# An antibody Fv against a DUF2508 family protein

The target is a DUF2508 family protein from Tissierellia: MANIIASKFKGEEKTEEQEIIESLRKAEREWKDKEEYFQYVTEPDLIDYAIYQLEASKIKYMYLLKKVKEIK

The starting binder is an antibody Fv: VH: EVKLVESGGGLVKPGGSLKLSCAASGFTDSNDTMSWVRQTPEKRLEWVVSIYRLNLARYLDSVKGRFTVSRDNARNILYLQMTSLRSEDTAMYFCARHEYEPGKGHLGMGVWGAGTSVTVSS VL: DVLMTQTPLSLPVSLGDQASISCRSSQTLLGSSGNSYLDWFLQKPGQSPKLLIYKASNRFSGVPDRFSGSGSGTDFTLKISRVEAEDLGVYYCFQTNGMPHTFGGGTKLEIK

Folding the sequences together gives this model.
Amino acid sequence: MANIIASKFKGEEKTEEQEIIESLRKAEREWKDKEEYFQYVTEPDLIDYAIYQLEASKIKYMYLLKKVKEIK
Amino acid sequence: EVKLVESGGGLVKPGGSLKLSCAASGFTDSNDTMSWVRQTPEKRLEWVVSIYRLNLARYLDSVKGRFTVSRDNARNILYLQMTSLRSEDTAMYFCARHEYEPGKGHLGMGVWGAGTSVTVSS
Amino acid sequence: DVLMTQTPLSLPVSLGDQASISCRSSQTLLGSSGNSYLDWFLQKPGQSPKLLIYKASNRFSGVPDRFSGSGSGTDFTLKISRVEAEDLGVYYCFQTNGMPHTFGGGTKLEIK
């Protein structure tokens, strides 16, 4: 709690760089979540849905990774 | 008419490697869902791996990390690269194509090859 | 893993008899769509498996109407109304509602 509160007060004005990095981390978690879903989807008629969700999340992650690399 | 022909089976020692092929002829689609299914000497059938569109794959846990499914769309060949082979991998290996119809969805493994034999023995 | 239990292990019949084969799963095979993801295969001697029934009760293309599948959830039955010589072999049930996908142990349909 204290670390979260201190971070909030310190970081009230996030840089564009910090926002992109936070978006990249979120996209990475989403991609890993969709990979797990694909591996364990229980219904054969939902396989294509799971595949397209996984691919979309991967593309989003790769886009944000490219944007982060451009900042340096 | 789709026809599947497996090859590449043989006798190999534990820890060895083999690469199985499944040649498809007739009307095929590079996005077809394909599977490898094996039958043990005791006649038990065991699903091994399925490959889906975009070449994503799902594996039986006991072969994960040792087997890799892939395909060559230009030649219409499905592969199963097997490494770190164990005696329990001894089986007849079949490739199969999953059938799918618009409006009905997934229909199951409707086209099978005749199989190729793999024996893992010292 | 979803355990698939077939009974009987061997089913001796006379030609023209009705045959009934049971498959029971340790977990439900009923998907959110209302489909039960249970397939039936026949493996004739010296051949690869052939698809007979998909989604519990639907006959695959080219399968004679003497074959019928029934059941939902965890308890499934394959019936053959009049057994013919070409029906002899080993019948397998197979589920695709769980990972890994699993087969039953087989039921051998053979002549008395």
């Amino acid at each position: 709690m204290a670390n979260i509160i201190a971070s909030k007060f310190k970081g009230e004005e996030k840089t564009e760089e910090q926002e992109i990095i936070e978006s990249l981390r979120k996209a990475e978690r989403e991609w890993k979540d969709k990979e797990e879903y694909f591996q364990y989807v229980t219904e054969p008629d939902l396989i294509d849905y799971a595949i397209y969700q996984l691919e979309a999340s991967k593309i989003k992650y790769m886009y944000l990774l490219k944007k982060v690399k451009e900042i340096k | 008419e789709v026809k599947l022909v497996e090859s590449g089976g043989g006798l190999v020692k534990p820890g060895g490697s083999l690469k199985l092929s499944c040649a498809a002829s007739g009307f095929t689609d590079s996005n077809d869902t394909m599977s490898w299914v094996r039958q043990t000497p005791e006649k038990r059938l065991e699903w091994v791996v399925s490959i889906y569109r975009l070449n994503l794959a799902r594996y039986l846990d006991s072969v994960k990390g040792r087997f890799t499914v892939s395909r060559d769309n230009a030649r219409n060949i499905l592969y199963l690269q097997m490494t770190s082979l164990r005696s329990e991998d001894t089986a007849m290996y079949f490739c199969a194509r999953h059938e799918y119809e618009p409006g009905k969805g997934h229909l199951g493994m409707g086209v099978w090859g005749a199989g190729t034999s793999v024996t893992v023995s010292s | 893993d979803v355990l698939m239990t077939q009974t009987p292990l061997s089913l001796p019949v006379s030609l023209g008899d009705q045959a009934s084969i049971s498959c029971r799963s340790s977990q439900t095979l009923l998907g959110s769509s209302g489909n039960s993801y249970l397939d039936w295969f026949l493996q004739k001697p010296g051949q690869s498996p052939k698809l007979l029934i998909y989604k519990a009760s639907n006959r695959f293309s080219g399968v004679p109407d003497r074959f019928s599948g029934s059941g939902s959830g965890t308890d499934f039955t394959l019936k053959i109304s009049r057994v013919e010589a070409e029906d002899l072999g080993v019948y397998y049930c197979f589920q695709t509602n769980g990972m890994p996908h699993t087969f039953g142990g087989g039921t051998k349909l053979e002549i008395k």

The site runs from target Phe38 to Glu55, covering two helical stretches and the loop between them. The heavy chain covers a hydrophobic patch around Phe38, Ile47 and Ile51, while the light chain meets Glu43, Pro44 and Asp45. Binder residues are marked heavy or light, and unmarked residues are the target's. Numbering is sequential along each chain, not by an antibody scheme. All structures and outcomes here come from computation, not from measurement.

## The hydrophobic patch and its borders

Round 1 puts tyrosine in place of heavy His106, which rests on Pro44 and hydrogen-bonds through its backbone to Asp45. If this substitution is made, the binder is predicted to bind about equally well. Tyrosine keeps both contacts, suggesting that neither requires histidine. The starting design is retained.

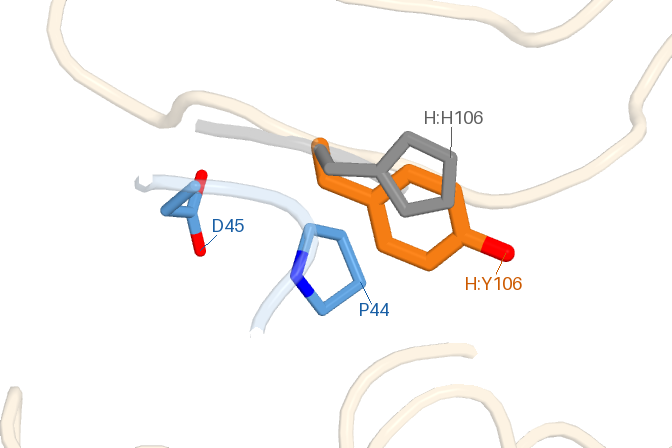
Tyrosine in place of heavy His106 near Pro44 and Asp45, with the old side chain gray, the new one orange and the target blue. Only one of the repeated predictions is pictured each time, with dashes for its possible hydrogen bonds; only those that persist from model to model count as bonds in the text.

Round 2 puts glycine in place of heavy Leu54, with tryptophan, phenylalanine and aspartate in place of light Gly31, Tyr37 and Met99. Heavy Leu54 lies against Ile51 and Glu55, light Tyr37 hydrogen-bonds to Glu43 and Asp45, and the others only graze the target. This variant is a far weaker predicted binder. It has no reliable modelled pose, so the cause is unresolved.

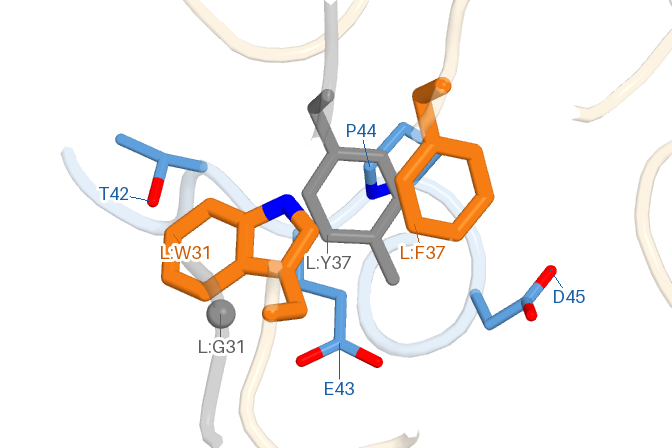
Phenylalanine and tryptophan in place of light Tyr37 and Gly31, near Thr42 to Asp45.

Round 3 puts glutamate, alanine and leucine in place of heavy Arg53, Arg58 and His106, and histidine in place of peripheral light Asn97. The first arginine pairs with Asp48, and the second hydrogen-bonds to the Phe38 and Val41 backbone. Against the starting design, these substitutions are predicted to make a far poorer binder. No dependable pose emerges, though losing two positive charges and adding a negative one plausibly suits this acidic site badly.

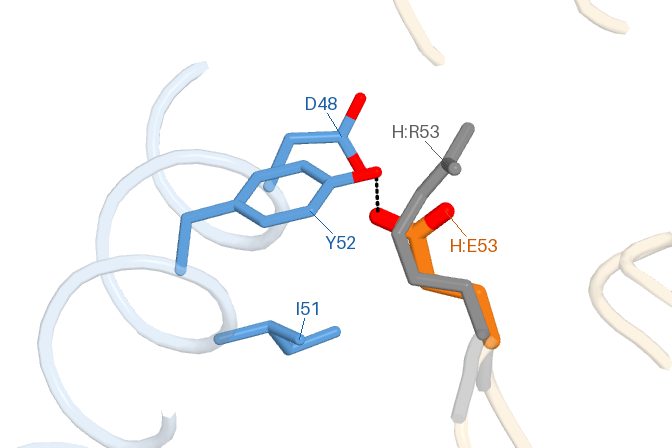
Glutamate in place of heavy Arg53, near target Asp48, Ile51 and Tyr52.

Round 4 puts glutamate and asparagine in place of heavy Tyr52 and Arg53, and glycine and serine in place of light Ser32 and Gly98. Heavy Tyr52 covers the hydrophobic patch, light Ser32 hydrogen-bonds to Glu43, and light Gly98 skims Thr42. Together, the changes weaken predicted binding. The Asp48 salt bridge and the serine's side-chain bond disappear, and a carboxylate now lies on the patch. Any of these could contribute.

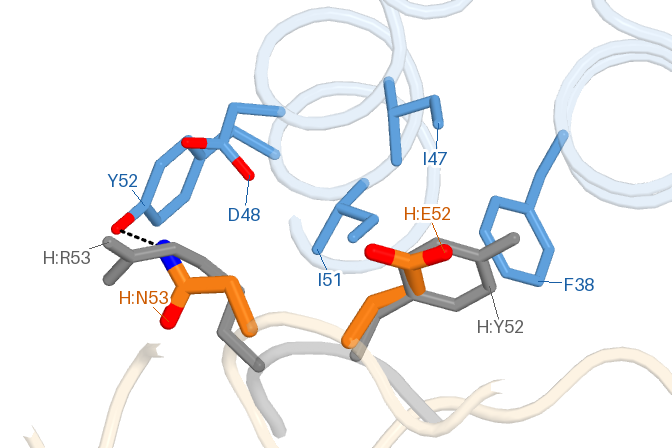
Glutamate and asparagine in place of heavy Tyr52 and Arg53, near Phe38, Ile47, Asp48 and Ile51.

Round 5 puts methionine and phenylalanine in place of heavy Tyr52 and Gly105, and aspartate and histidine in place of light Tyr37 and Asn97. Both tyrosines make extensive contact, while the other two residues make little. If these substitutions are made, binding is expected to be far worse. The pose is uncertain, but aspartate facing Glu43 and Asp45 is one plausible liability.

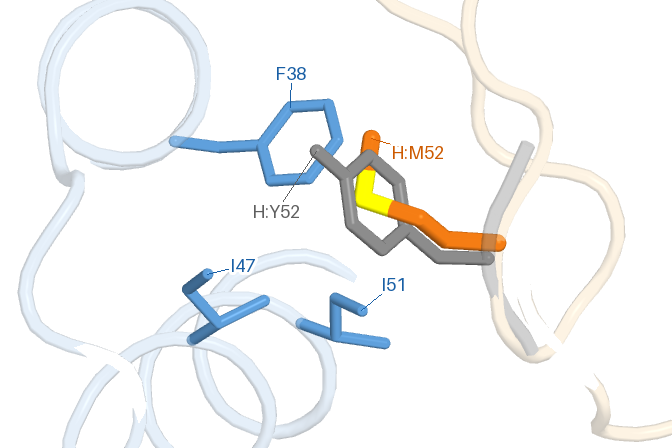
Methionine in place of heavy Tyr52, near Phe38, Ile47 and Ile51.

Round 6 puts glycine in place of heavy Arg58, with phenylalanine, glycine and arginine in place of light Ser32, Ser33 and Lys55. The serines hydrogen-bond to Glu43, and the lysine pairs with Asp45. As a variant of the starting design, this is a weaker predicted binder. Heavy Gly58 has no lasting contact, and the serines' side-chain bonds and the salt bridge vanish, probably a cumulative loss. Nothing has been carried forward so far.

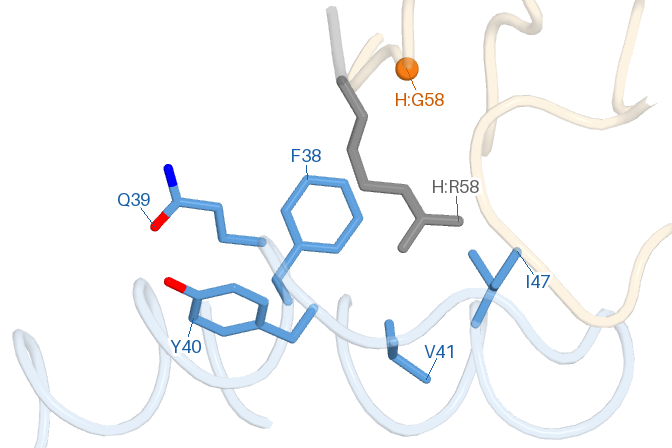
Glycine in place of heavy Arg58, near Phe38 to Val41 and Ile47.

## The light chain at Glu43, Pro44 and Asp45

Round 7 puts tryptophan in place of light Tyr37, which lies across all three residues and hydrogen-bonds to both acids. Against the starting design, this is predicted to make a better binder. Tryptophan keeps the packing and the Glu43 bond, though not the Asp45 bond. The pose also adjusts: heavy Arg53 pairs with Glu55, heavy Arg58 reaches the Gln39 backbone, and heavy His106 bonds to Asp48 instead of Asp45. The larger ring may seat the whole interface more favorably. This becomes the best design so far.

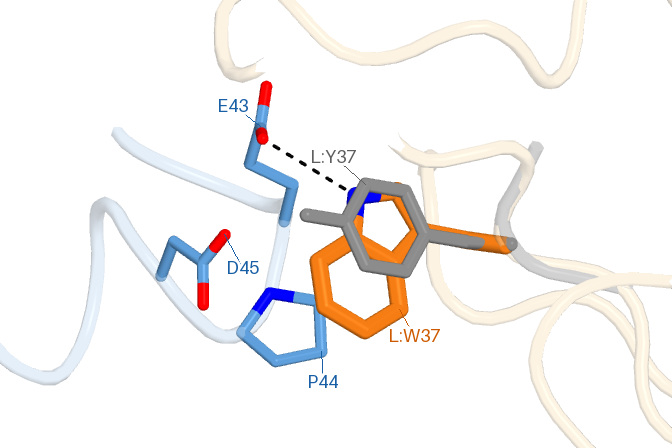
Tryptophan in place of light Tyr37 at Glu43, Pro44 and Asp45, with the old binder laid onto the new pose.

Round 8 puts leucine, alanine, arginine and valine in place of light Gly31, Ser32, Asn35 and Thr96. The glycine skims Glu43, the serine bonds to it, the asparagine bonds to Asp45, and the threonine rests on Pro44. This combination weakens predicted binding and is set aside. Leucine gains contact with Glu43, but the other three largely disengage, which probably outweighs it.

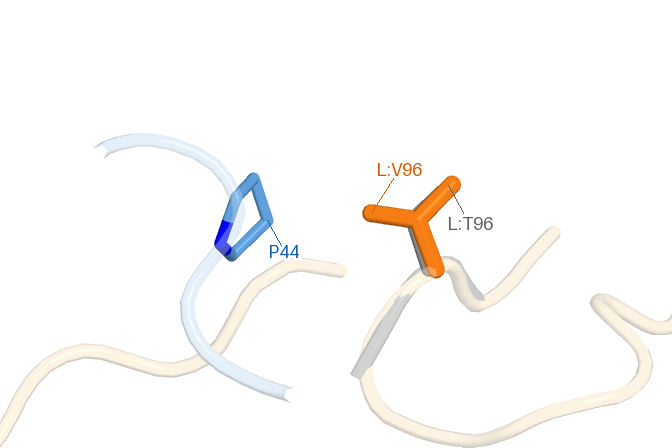
Valine in place of light Thr96 near Pro44, with the old binder laid onto the new pose.

Round 9 puts lysine and glycine in place of heavy Arg58 and Lys104, and asparagine and tyrosine in place of light Ser33 and Trp37. Heavy Lys104 has no stable contact, and light Ser33 now bonds to both Glu43 and Asp45. If these substitutions are made, predicted binding stays about the same, so none is kept. Heavy Lys58 preserves the bonds to the Phe38, Gln39 and Val41 backbone, and it leans on Ile47. A new bond from heavy Tyr100 to Asp48 may help offset the loss of tryptophan.

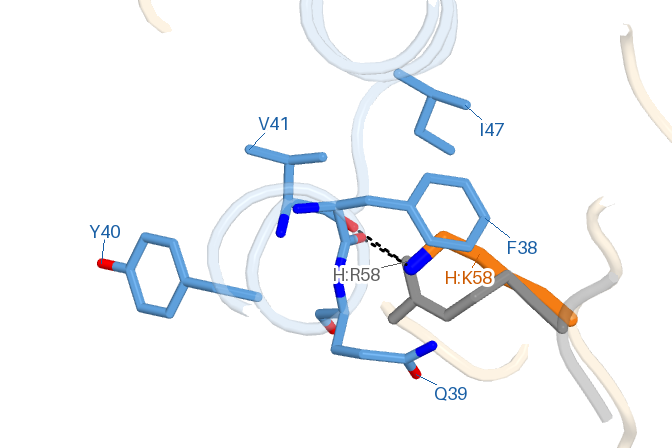
Lysine in place of heavy Arg58, near Phe38 to Val41 and Ile47.

## The target backbone and the acidic rim

Round 10 puts tyrosine in place of heavy Arg58, the residue holding that stretch of backbone. As a variant of the best design so far, this is a far weaker predicted binder. Tyrosine lies against Phe38 and Ile47 but bonds only to the Phe38 backbone. A flexible, positive side chain can probably serve several carbonyls at once, as a single hydroxyl on a rigid ring cannot.

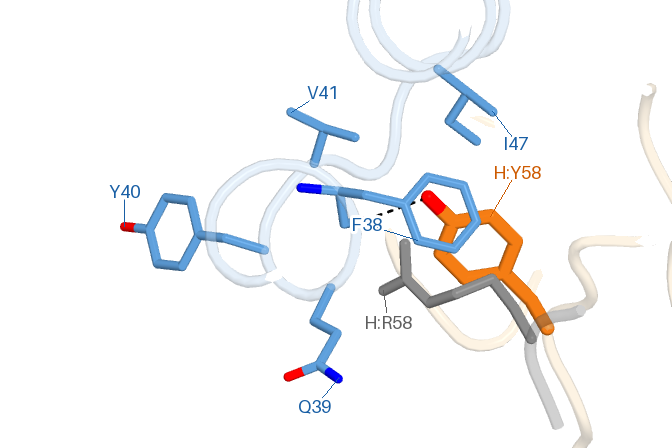
Tyrosine in place of heavy Arg58, near Phe38 to Val41 and Ile47.

Round 11 puts tyrosine in place of heavy Arg53, with threonine, aspartate and threonine in place of light Gly31, Ser32 and Ser33. The arginine pairs with Glu55 and rests on target Ile51 and Tyr52, while the light residues border Glu43. Against the best design so far, predicted binding is essentially unchanged, and the variant is not adopted. Tyrosine keeps the packing and light Thr31 meets Glu43, but light Asp32 and Thr33 disengage. The contacts do not explain why these losses cost so little.

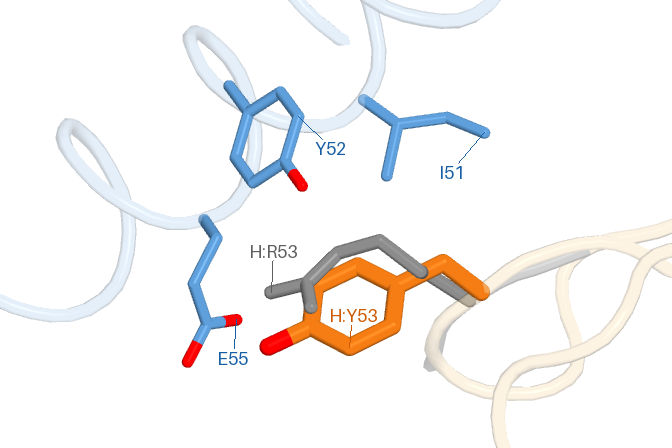
Tyrosine in place of heavy Arg53, near target Ile51, Tyr52 and Glu55.

Round 12 puts asparagine in place of light Ser33, which bonds to Glu43 and Asp45. This substitution leaves predicted binding much as it is, and the serine stays. Asparagine retains only the Asp45 bond, so bridging both acids appears dispensable.

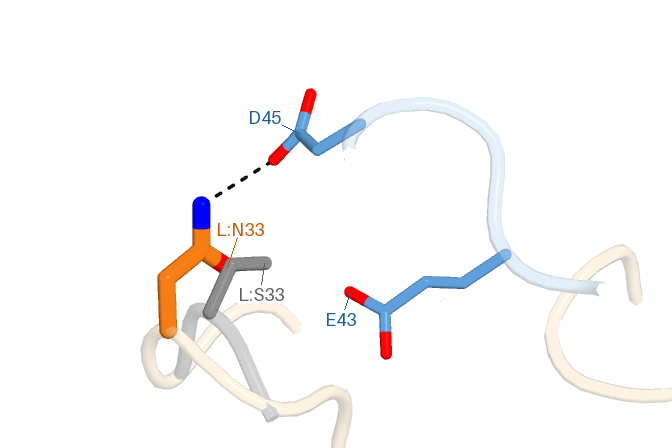
Asparagine in place of light Ser33, near Glu43 and Asp45.

Round 13 puts aspartate in place of light Ser32, which bonds to Glu43 through both backbone and side chain. If this substitution is made, the binder is expected to bind less well. The backbone bond survives, but the carboxylate sits close to Glu43 and probably repels it. In round 11 the same aspartate makes no stable contact, which may spare it that penalty.

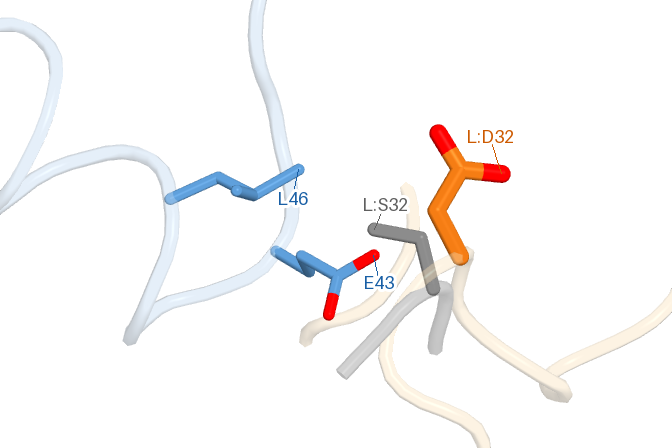
Aspartate in place of light Ser32, near Glu43 and Leu46.

Round 14 puts lysine and tyrosine in place of heavy Arg53 and Arg58, and serine and proline in place of light Gly31 and Asn97. The arginines hold Glu55 and the target backbone, the glycine skims Glu43, and the asparagine now has a backbone bond to Thr42. This variant is a far weaker predicted binder. Lysine pairs with Asp48 and serine bonds to Glu43, but proline loses the Thr42 bond. Given round 10, heavy Tyr58 is the likeliest cause.

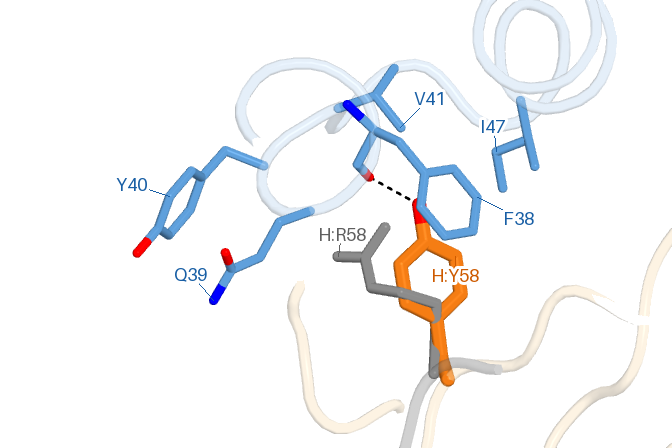
Tyrosine in place of heavy Arg58, beside Phe38, Gln39, Val41 and Ile47.

## The third loops and their neighbors

Round 15 puts leucine in place of heavy His106, with alanine, tyrosine and leucine in place of light Gly31, Trp37 and Asn97. The histidine contacts Pro44 and Asp48, and the light residues line Thr42 to Asp45. Against the best design so far, predicted binding is about equal, so nothing is carried forward. Heavy Leu106 still covers Pro44, and light Ala31 and Leu97 press on Glu43. That added packing may compensate for giving up tryptophan.

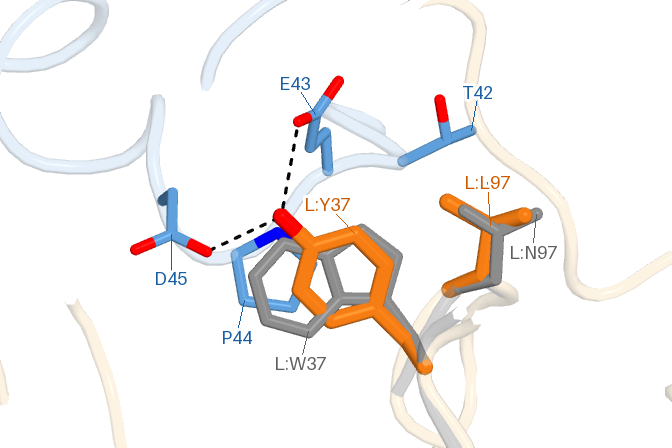
Tyrosine and leucine in place of light Trp37 and Asn97 near Thr42 to Asp45, with the old binder laid onto the new pose.

Round 16 puts lysine and valine in place of heavy Leu54 and His106, and lysine and leucine in place of light Asn97 and His101. Heavy Leu54 rests on Glu55, heavy His106 on Pro44, and both light residues lie by Thr42. Together, these greatly weaken predicted binding. The local packing largely survives, but valine lacks the Asp48 bond, and heavy Arg58 loses its bonds to Phe38 and Gln39. That indirect loss may matter most.

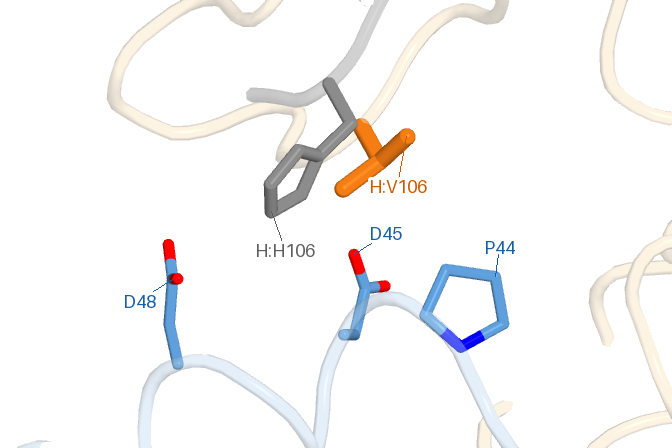
Valine in place of heavy His106, near Pro44, Asp45 and Asp48.

Round 17 puts lysine, glutamate and phenylalanine in place of heavy Arg58, His98 and Gly103, and asparagine in place of light Ser32. The arginine holds the target backbone and the serine holds Glu43, while the other two have no stable contact. If these substitutions are made, the binder is predicted to bind better. Lysine keeps the backbone bonds and reaches Ile47, asparagine keeps the backbone bond to Glu43, and heavy Leu54 regains Ile51. Heavy Glu98 and Phe103 make no lasting contact, so any effect of theirs is presumably indirect. No single substitution can be credited, and all four enter the best design so far.

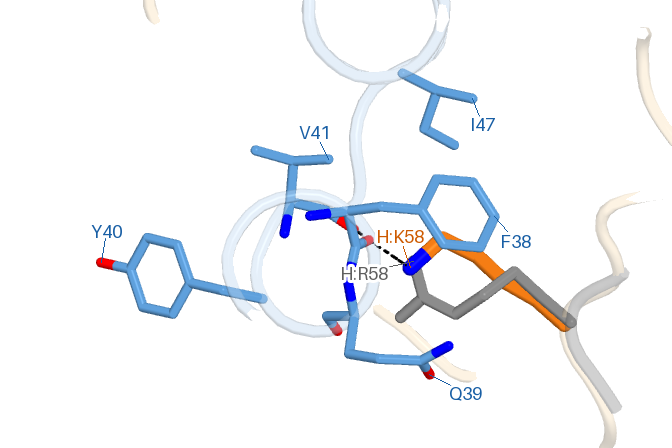
Lysine in place of heavy Arg58, beside Phe38, Gln39, Val41 and Ile47.

Round 18 puts isoleucine and asparagine in place of heavy Tyr52 and Leu54, and asparagine and aspartate in place of light Trp37 and Gly98. The heavy pair covers Ile51 and its neighbors, the tryptophan spans Glu43 to Asp45, and the glycine skims Thr42. As a variant of the best design so far, this is a far weaker predicted binder. No trustworthy pose results, though reduced packing by both chains is a plausible cause.

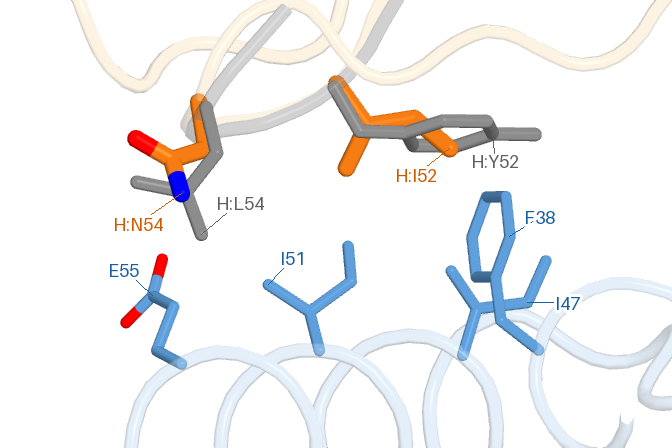
Isoleucine and asparagine in place of heavy Tyr52 and Leu54, near Phe38, Ile47, Ile51 and Glu55.

## What the target asks of a binder

The best design overall comes from round 17: VH: EVKLVESGGGLVKPGGSLKLSCAASGFTDSNDTMSWVRQTPEKRLEWVVSIYRLNLAKYLDSVKGRFTVSRDNARNILYLQMTSLRSEDTAMYFCAREEYEPFKGHLGMGVWGAGTSVTVSS VL: DVLMTQTPLSLPVSLGDQASISCRSSQTLLGNSGNSWLDWFLQKPGQSPKLLIYKASNRFSGVPDRFSGSGSGTDFTLKISRVEAEDLGVYYCFQTNGMPHTFGGGTKLEIK

It carries heavy Lys58, Glu98 and Phe103, with light Asn32 and Trp37. It is predicted to bind far better than the starting design, although its modelled interface is only moderately confident.

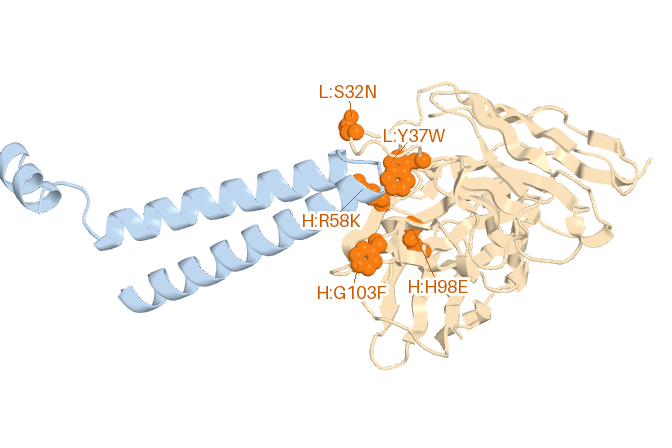
The final complex, with the target pale blue, the binder pale orange and side chains that differ from the start as orange spheres.

The predictions favor lysine or arginine at heavy position 58, facing the backbone of Phe38, Gln39 and Val41. They favor an aromatic at light 37 across Glu43, Pro44 and Asp45, with tryptophan ahead of tyrosine when compared directly. Heavy Tyr52, Leu54 and Leu56 cover the hydrophobic patch and are worth preserving, although none is tested alone. Small, neutral polar residues suit light 32 and 33. Heavy 106 tolerates histidine or tyrosine on Pro44, and heavy 53 appears to accept arginine or, alongside other changes, tyrosine.

The predictions argue against tyrosine at heavy 58, against a negative charge held close to Glu43, and against reducing the packing of both chains at once.